Interviewer: What is the target, and where does the binder sit?

Designer: It is a KANL3/Tex30 alpha/beta hydrolase-like domain-containing protein from Glycine subgenus Soja, possibly just one domain. The site spans a beta strand, nearby loops and a helix face. All structures and outcomes here are a model's predictions, not laboratory measurements.

Interviewer: The target sequence is MVACMKDINVSAVVCLGYPLKGINGAVRDETLLQLTVPTKFVQGSKDALCPLEKLEATRKKMKVPNELHVIDGGDHSFKIGKKHLQANNSTQDEAEDVAVQAIAAFFFRSLEG

The starting 73-residue minibinder is MEEPKYLEIKIEAYEGEDEEEFAKRLPFAMRIIRRIWRESGLRRILVNFDGDSEEIREYAKEFKEEIEEEQRR

Predicted structure:
């Protein structure tokens, strides 16, 4: 869905686990560069489909305000390994709650103007 | 005053992703949506799925219908 539909007015976008890498490792950022509203990315730090350094390069090219929340240790499904959770005295639910809070705050800021 | 404004959650399948892997991200999206409903009463959330597979698109329709029904409660 590339263009804003005339009957739907989107004020902000959150991308969950964006698959930035294509099959041959090429960057798939064309749709992102055409976004016209504030955008937030939520990515696992171990998501092989979206290396964070490549996402940073895309974010610098985007013409809209954008921000990133990283789920430390999270894969493409945002699952964090058991050893990683134990090492950080954390749980999957706690990591997800932090991300959810960050997304909610982003949406509310976007509605405030 | 214009039409109501929506907040969009975008979930895109990578090329060749099967629906089981894709579906693992959907519970997280629902947790986000329910939190916004609970804390603010905002109901206008659009979930946008993108994928080449008919199977992914059909699965996404079911999830979208769940969201739309819950938005009306």
């Amino acid at each position: 869905m590339v263009a804003c539909m005339k009957d739907i007015n989107v004020s902000a976008v959150v991308c969950l686990g964006y698959p930035l890498k294509g099959i041959n490792g090429a960057v798939r950022d064309e749709t992102l560069l055409q976004l016209t509203v504030p955008t937030k990315f939520v990515q696992g730090s171990k998501d092989a489909l979206c290396p964070l350094e490549k996402l940073e390069a895309t974010r610098k090219k985007m013409k809209v305000p954008n921000e990133l929340h990283v789920i430390d240790g999270g894969d493409h499904s945002f699952k964090i390994g058991k050893k990683h959770l134990q090492a950080n005295n954390s749980t999957q639910d706690e990591a997800e709650d932090v991300a959810v809070q960050a997304i909610a705050a982003f949406f509310f800021r976007s509605l405030e103007g | 005053m214009e039409e109501p404004k929506y907040l969009e959650i975008k979930i895109e399948a990578y090329e060749g992703e099967d629906e089981e892997e894709f579906a693992k991200r959907l519970p997280f999206a629902m947790r986000i949506i329910r939190r916004i409903w609970r804390e603010s009463g905002l109901r206008r959330i659009l979930v946008n799925f993108d994928g080449d597979s008919e199977e992914i698109r059909e699965y996404a329709k079911e999830f979208k219908e769940e969201i739309e029904e819950e938005q009306r409660r």

What does E8D/Y14F do to this binder?

Designer: E8 pairs its backbone with target A12 and V14, while Y14 rests against target P19, L49 and H76. Predicted affinity falls. The binder shifts, D8 loses the pairing, and F14 lies against target M1, V2 and L16 through P19. Aspartate's poor fit to strands may contribute. The start remains the best design so far, and each variant builds on whichever holds that place.

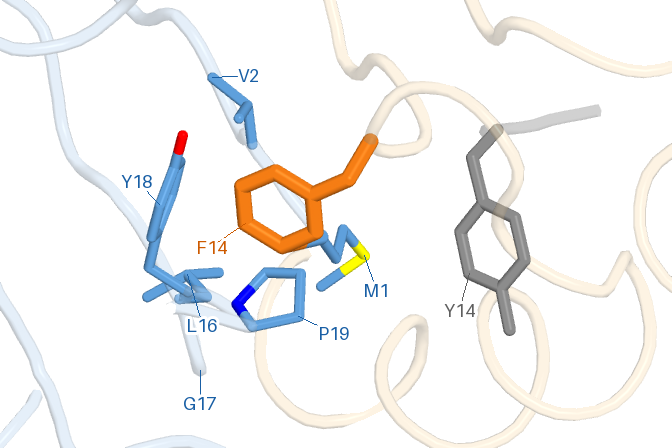
Y14F near target M1, V2 and L16 through P19, with the old binder overlaid on the new pose (old side chain gray, new orange, target blue). Only one of the repeated predictions is pictured each time, with dashes for its possible hydrogen bonds; the text counts only contacts that most of the models share.

Interviewer: And I9Y/E21D?

Designer: I9 lies against target L16 and F107; E21 grazes target S77. This is predicted to diminish binding greatly. The binder moves, Y9 meets target C4, and D21 has no lasting partner. Tyrosine may be too bulky for that hydrophobic spot.

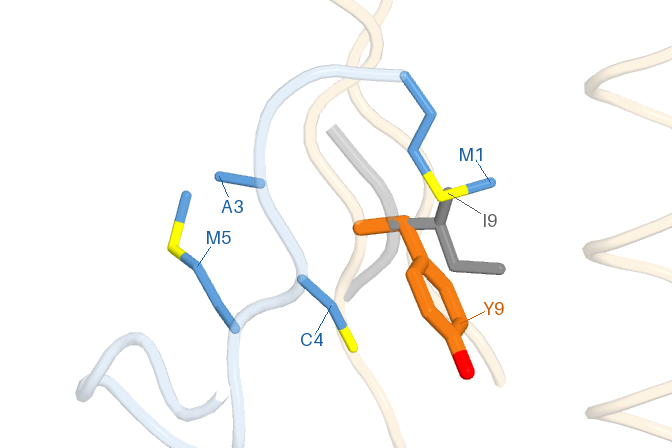
I9Y near target A3, C4 and M5, with the old binder overlaid on the new pose.

Interviewer: What about P4Y/L7I/I9Q?

Designer: P4 brushes target N9, L7 contacts target F107 and L111, and I9 contacts target L16 and F107. The combination is computed to be unfavorable. The binder repositions, leaving Y4 unpartnered and I7 and Q9 with only glancing contacts. Polar glutamine plausibly suits the oily patch poorly.

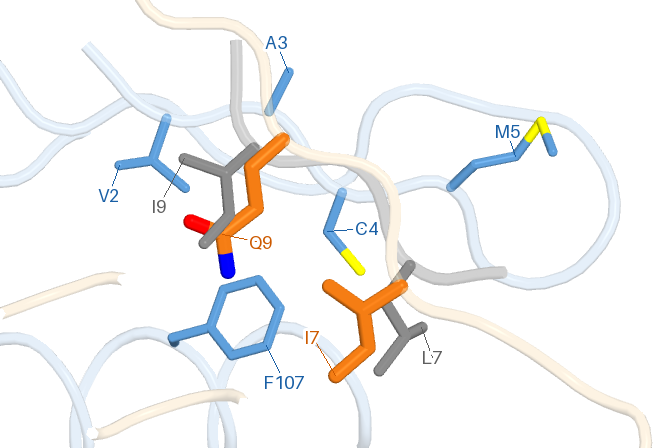
L7I/I9Q near target V2 through M5 and F107, with the old binder overlaid on the new pose.

Interviewer: How does K10R/L42F fare?

Designer: K10 lies over target V13 and C15 and pairs its backbone with target V14 and L16; L42 touches target L111. The pair is predicted to boost binding, so both edits carry forward. R10 and F42 keep the same partners, and binder K5 also reaches target L111. Phenylalanine may cover that leucine better, but neither edit is isolated.

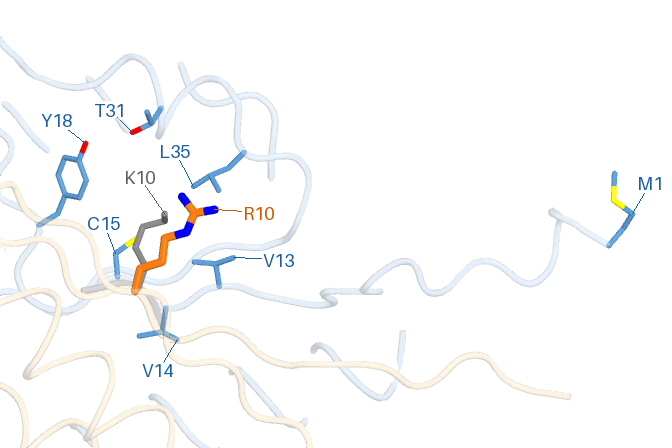
K10R beside target V13, V14, C15, T31 and L35.

Interviewer: What happens with E8A/F28I?

Designer: E8 pairs with the target strand and touches its V13. F28 nestles among target L16, V42, F78, E96, A99, V100 and I103. Predicted affinity drops. A8 keeps the pairing but loses V13, while I28 reaches only target F78, K79 and E96. Isoleucine probably cannot fill the ring's pocket.

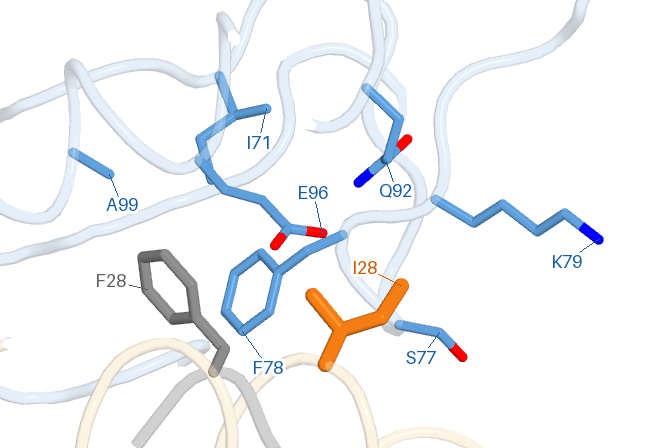
F28I near target F78, K79, E96 and A99.

Interviewer: And P4F/Y6V/I11F?

Designer: P4 skims target N9, Y6 runs along target I8 through S11, and I11 touches target L16. These edits are predicted to be harmful. The new residues keep much the same contacts, so the cause is unclear, though binder E12 loses its salt bridge to target R28, and binder R25 its hydrogen bond to target H76.

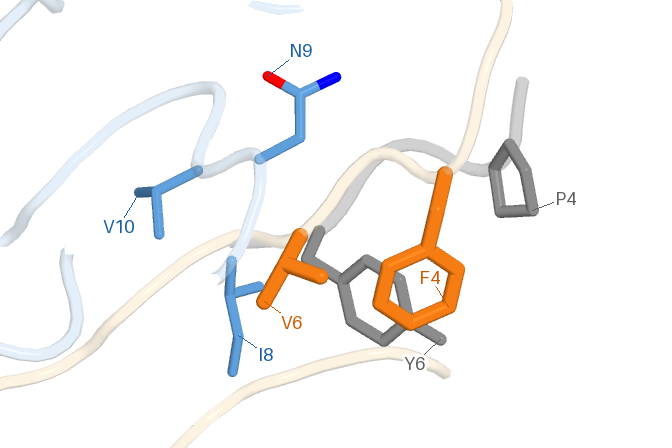
Y6V/P4F beside target I8, N9 and V10.

Interviewer: What about Y14W/L46F?

Designer: Y14 contacts target P19, L49 and H76, while L46 grazes target I8 and V10. The variant is predicted to diminish binding. W14 loses H76, and F46 settles against target M5 and I8. These contacts don't reveal which edit is responsible.

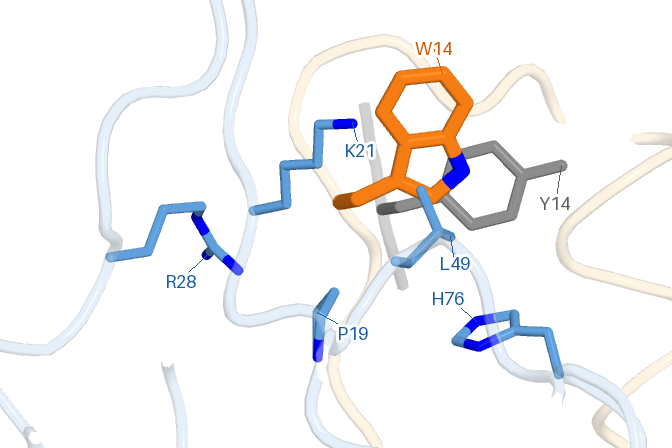
Y14W near target P19, L49 and H76.

Interviewer: How about R10S/R31K?

Designer: R10 covers target V13 and C15. R31 forms salt bridges with target D93, E96 and D97 and hydrogen-bonds to D93's backbone. The result is computed to be unfavorable. S10 keeps its strand pairing but loses V13; K31 keeps the salt bridges but loses the backbone bond. Serine may cover too little of the strand.

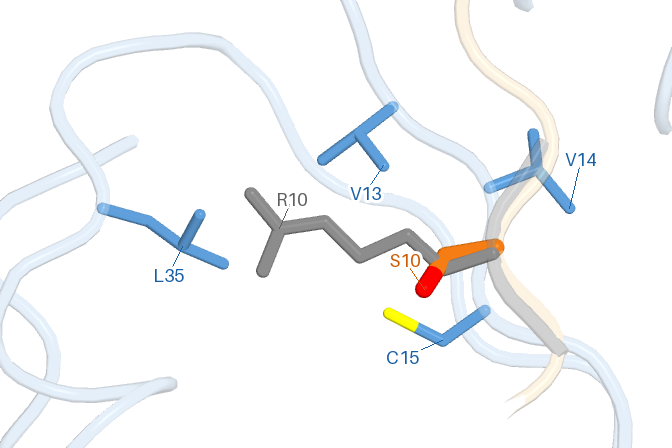
R10S beside target V13, V14 and C15.

Interviewer: And L7V/D52A?

Designer: L7 sits against target F107 and L111; D52 has no regular target partner. Predicted affinity rises, and both edits are kept. V7 holds the same partners, A52 stays off the interface, and binder F42 gains target F108. Valine's preference for strands could help, though D52A may contribute indirectly.

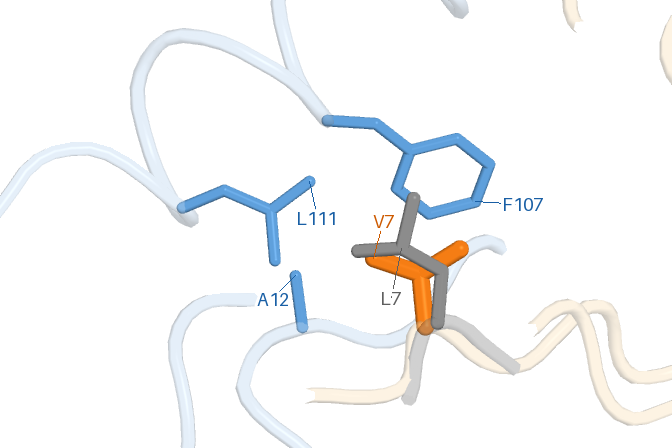
L7V near target A12, F107 and L111.

Interviewer: What does R31M/L46Y do?

Designer: R31 engages the target's acidic D93, E96 and D97, and L46 brushes target V10. This is predicted to be very harmful. Y46 meets target I8, while M31 leans on target E96 and V100 without salt bridges. Losing the positive charge is the likely cost.

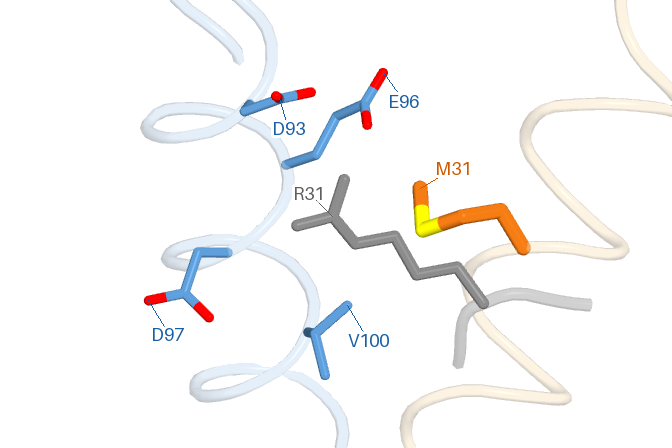
R31M near target D93, E96, D97 and V100.

Interviewer: And G16L/I56Q?

Designer: Neither G16 nor I56 consistently touches the target. The pair is predicted to be harmless but no improvement, so it isn't kept. Binder L16 reaches target I23, apparently to little effect, and Q56 stays clear.

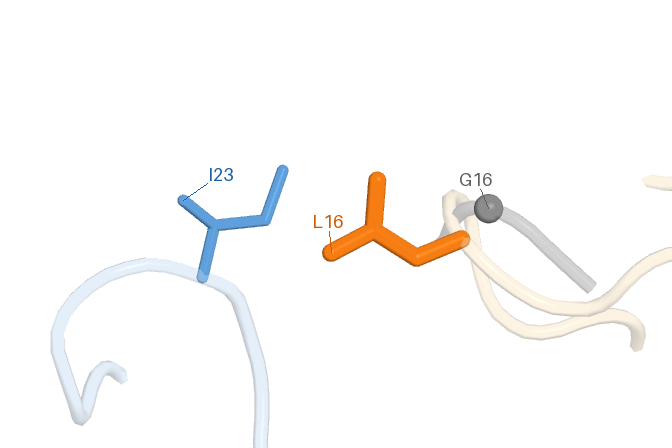
G16L beside target I23.

Interviewer: What about Y14W/R31K?

Designer: Y14 touches target P19, L49 and H76; R31 bridges to the acidic cluster. Predicted affinity is essentially unchanged, and neither edit is kept. W14 retains P19 and L49, and K31 the salt bridges. Charge seems to matter more than arginine itself. The earlier losses with these edits may therefore owe more to L46F and R10S, although the background differs.

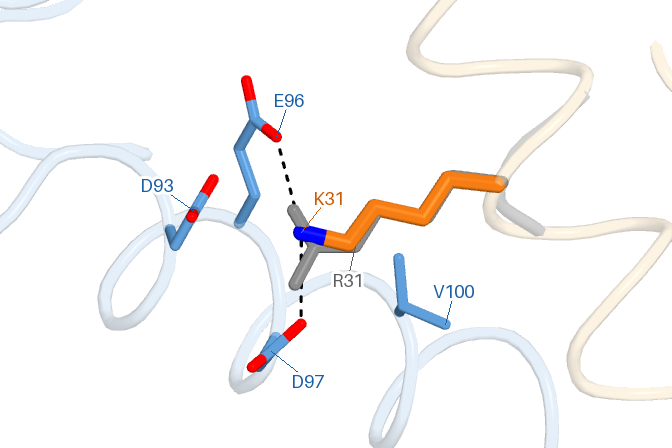
R31K near target D93, E96, D97 and V100.

Interviewer: How does K24S/F28I fare?

Designer: K24 grazes target S77, and F28 fills its pocket. Predicted affinity falls steeply. S24 still only grazes S77, while I28 again loses target L16, V42, A99, V100 and I103, pointing to an underfilled pocket.

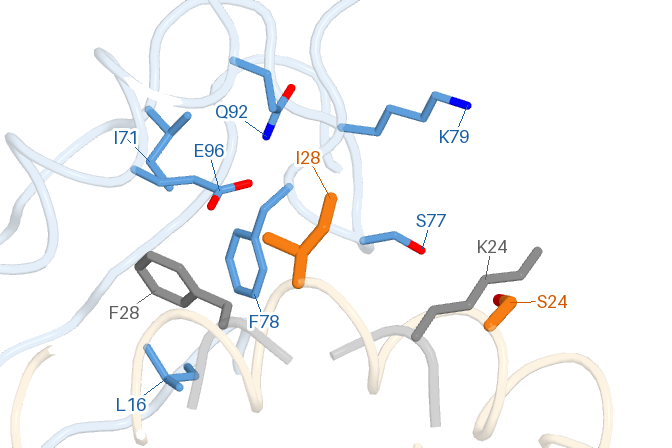
F28I/K24S near target L16, S77, F78, K79 and E96.

Interviewer: And Y6L/A29F?

Designer: Y6 pairs its backbone with target N9 and S11; A29 lightly touches target L16. This is computed to be strongly unfavorable. L6 loses the bond to N9, and F29 presses on target L16, S77 and F78. The new ring may crowd binder R25, which loses target H76 and F78.

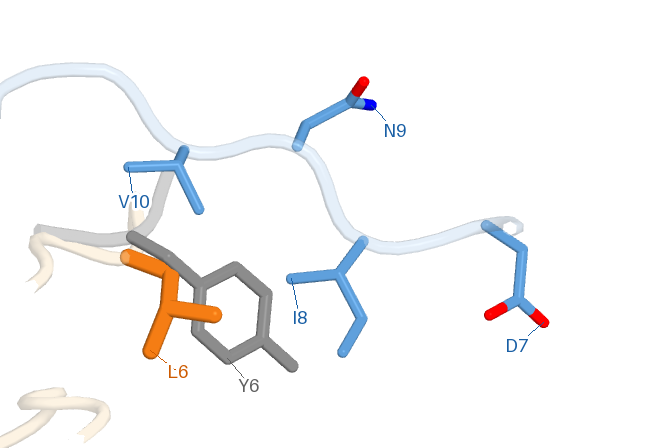
Y6L beside target I8, N9 and V10.

Interviewer: What about K24L/S40W?

Designer: K24 brushes target S77, and S40 rests on target F108. The pair is predicted to diminish binding sharply. L24 remains peripheral, while W40 spreads over target Q101, A104 and F108. Despite the added contact, tryptophan may disturb how the helices fit together.

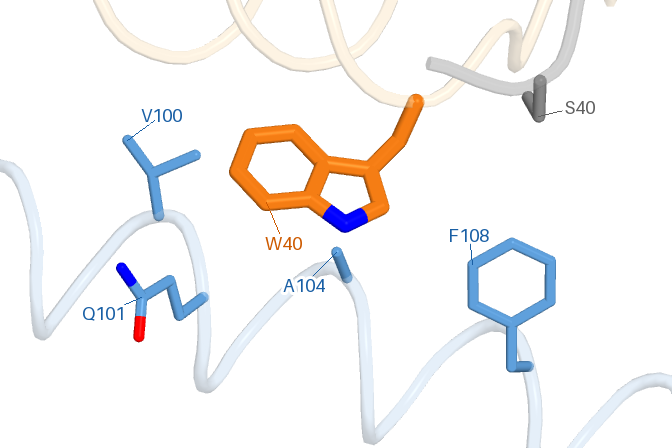
S40W near target Q101, A104 and F108.

Interviewer: And V7S/I11T/A13R?

Designer: V7 contacts target F107 and L111, I11 skims target L16, and A13 skims target P19 and R28. Predicted affinity plunges. S7 loses L111, T11 still skims L16, and R13 finds no partner. Serine probably suits the hydrophobic patch poorly, and arginine might be repelled by target R28.

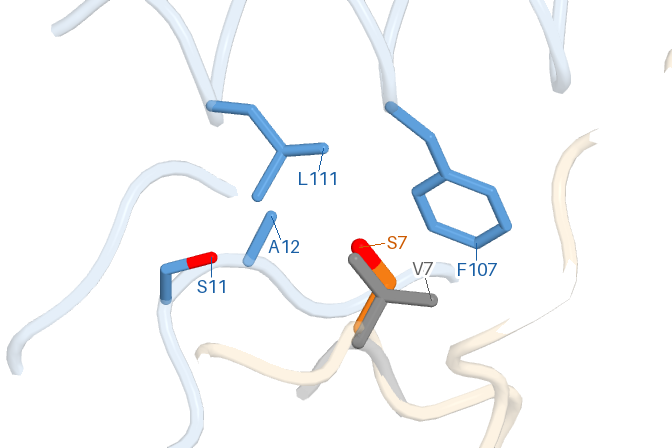
V7S near target A12, F107 and L111.

Interviewer: What does G16L/I32T/R72S do?

Designer: I32 touches target L16 and I103; G16 and R72 have no lasting target contact. The set is predicted to be helpful, and all of it carries forward. T32 keeps only I103, and the other new residues stay off the target. Binder R25 gains a hydrogen bond to target L16's backbone, and binder I36 reaches target A104. The smaller threonine may let the helix settle, but no edit can claim the credit alone.

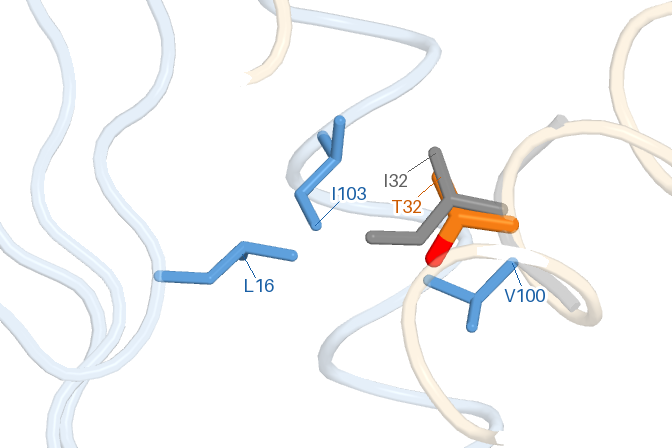
I32T near target L16, V100 and I103.

Interviewer: How about E8I/F28I/R31E?

Designer: E8 pairs with the target strand, F28 occupies the pocket, and R31 faces the acidic cluster. This is computed to be highly unfavorable. I8 preserves the pairing, but I28 retains only target L16, F78 and E96, and E31 only target V100. Charge repulsion probably compounds poor pocket filling.

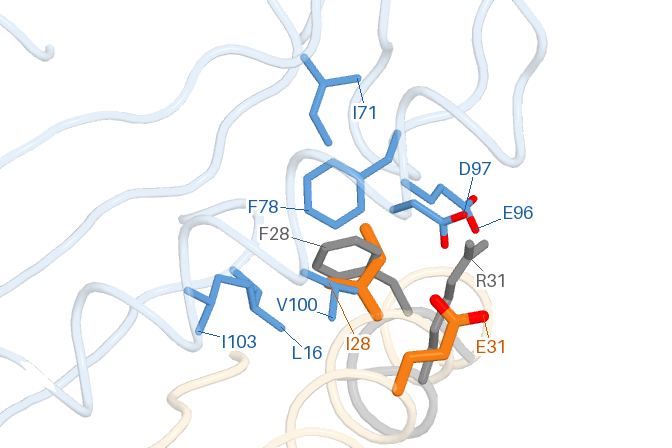
F28I/R31E near target L16, F78, E96, D97 and V100.

Interviewer: And I11V/K24R?

Designer: I11 only brushes target L16, as K24 does target S77. The edits are predicted to be very harmful. V11 now rests on L16, and R24 still grazes S77. Binder R31 loses its bond to target D93's backbone, but the contacts don't explain so large a drop.

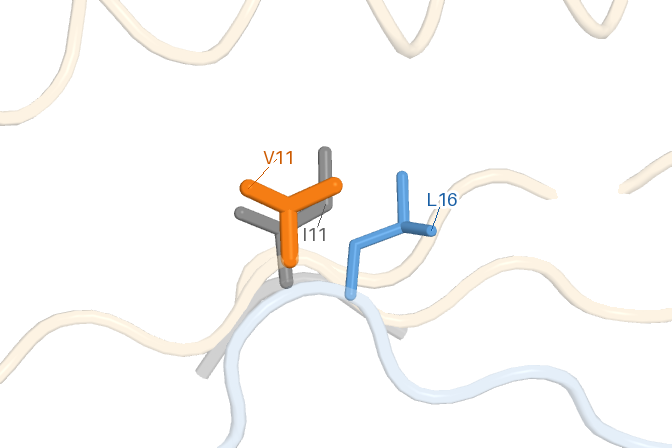
I11V beside target L16.

Interviewer: Which design is best overall?

Designer: The one carrying L7V/K10R/G16L/I32T/L42F/D52A/R72S. Its predicted binding is far better than the start's, and its interface is modelled confidently.

Its sequence is MEEPKYVEIRIEAYELEDEEEFAKRLPFAMRTIRRIWRESGFRRILVNFDGASEEIREYAKEFKEEIEEEQSR

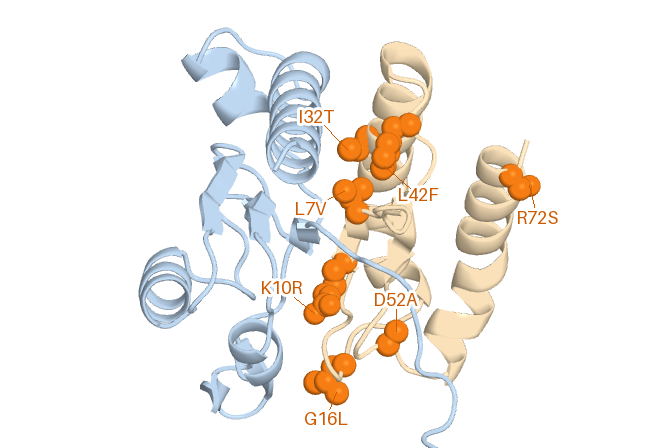
The final complex, with the target pale blue, the binder pale orange and side chains differing from the start as orange spheres.

Interviewer: What does this target want from a binder?

Designer: The predictions favor a strand whose positions 6, 8 and 10 pair their backbones with the target between N9 and L16. Compact hydrophobic residues at binder 7 and 9 suit target F107, L111 and L16, and a long side chain seems preferred at 10.

On the binder helix, they favor phenylalanine at 28 for the pocket, a positive charge at 31 for target D93, E96 and D97, and room for R25 to reach target H76. Binder I36 and F42 cover the area around target F108, while tyrosine or tryptophan at 14 covers target P19 and L49.

Since edits came in groups, the cautions are inferences: avoid shrinking binder 28, removing or reversing the charge at 31, putting polar residues at 7 or 9, and adding large rings at 29, 40 or 46.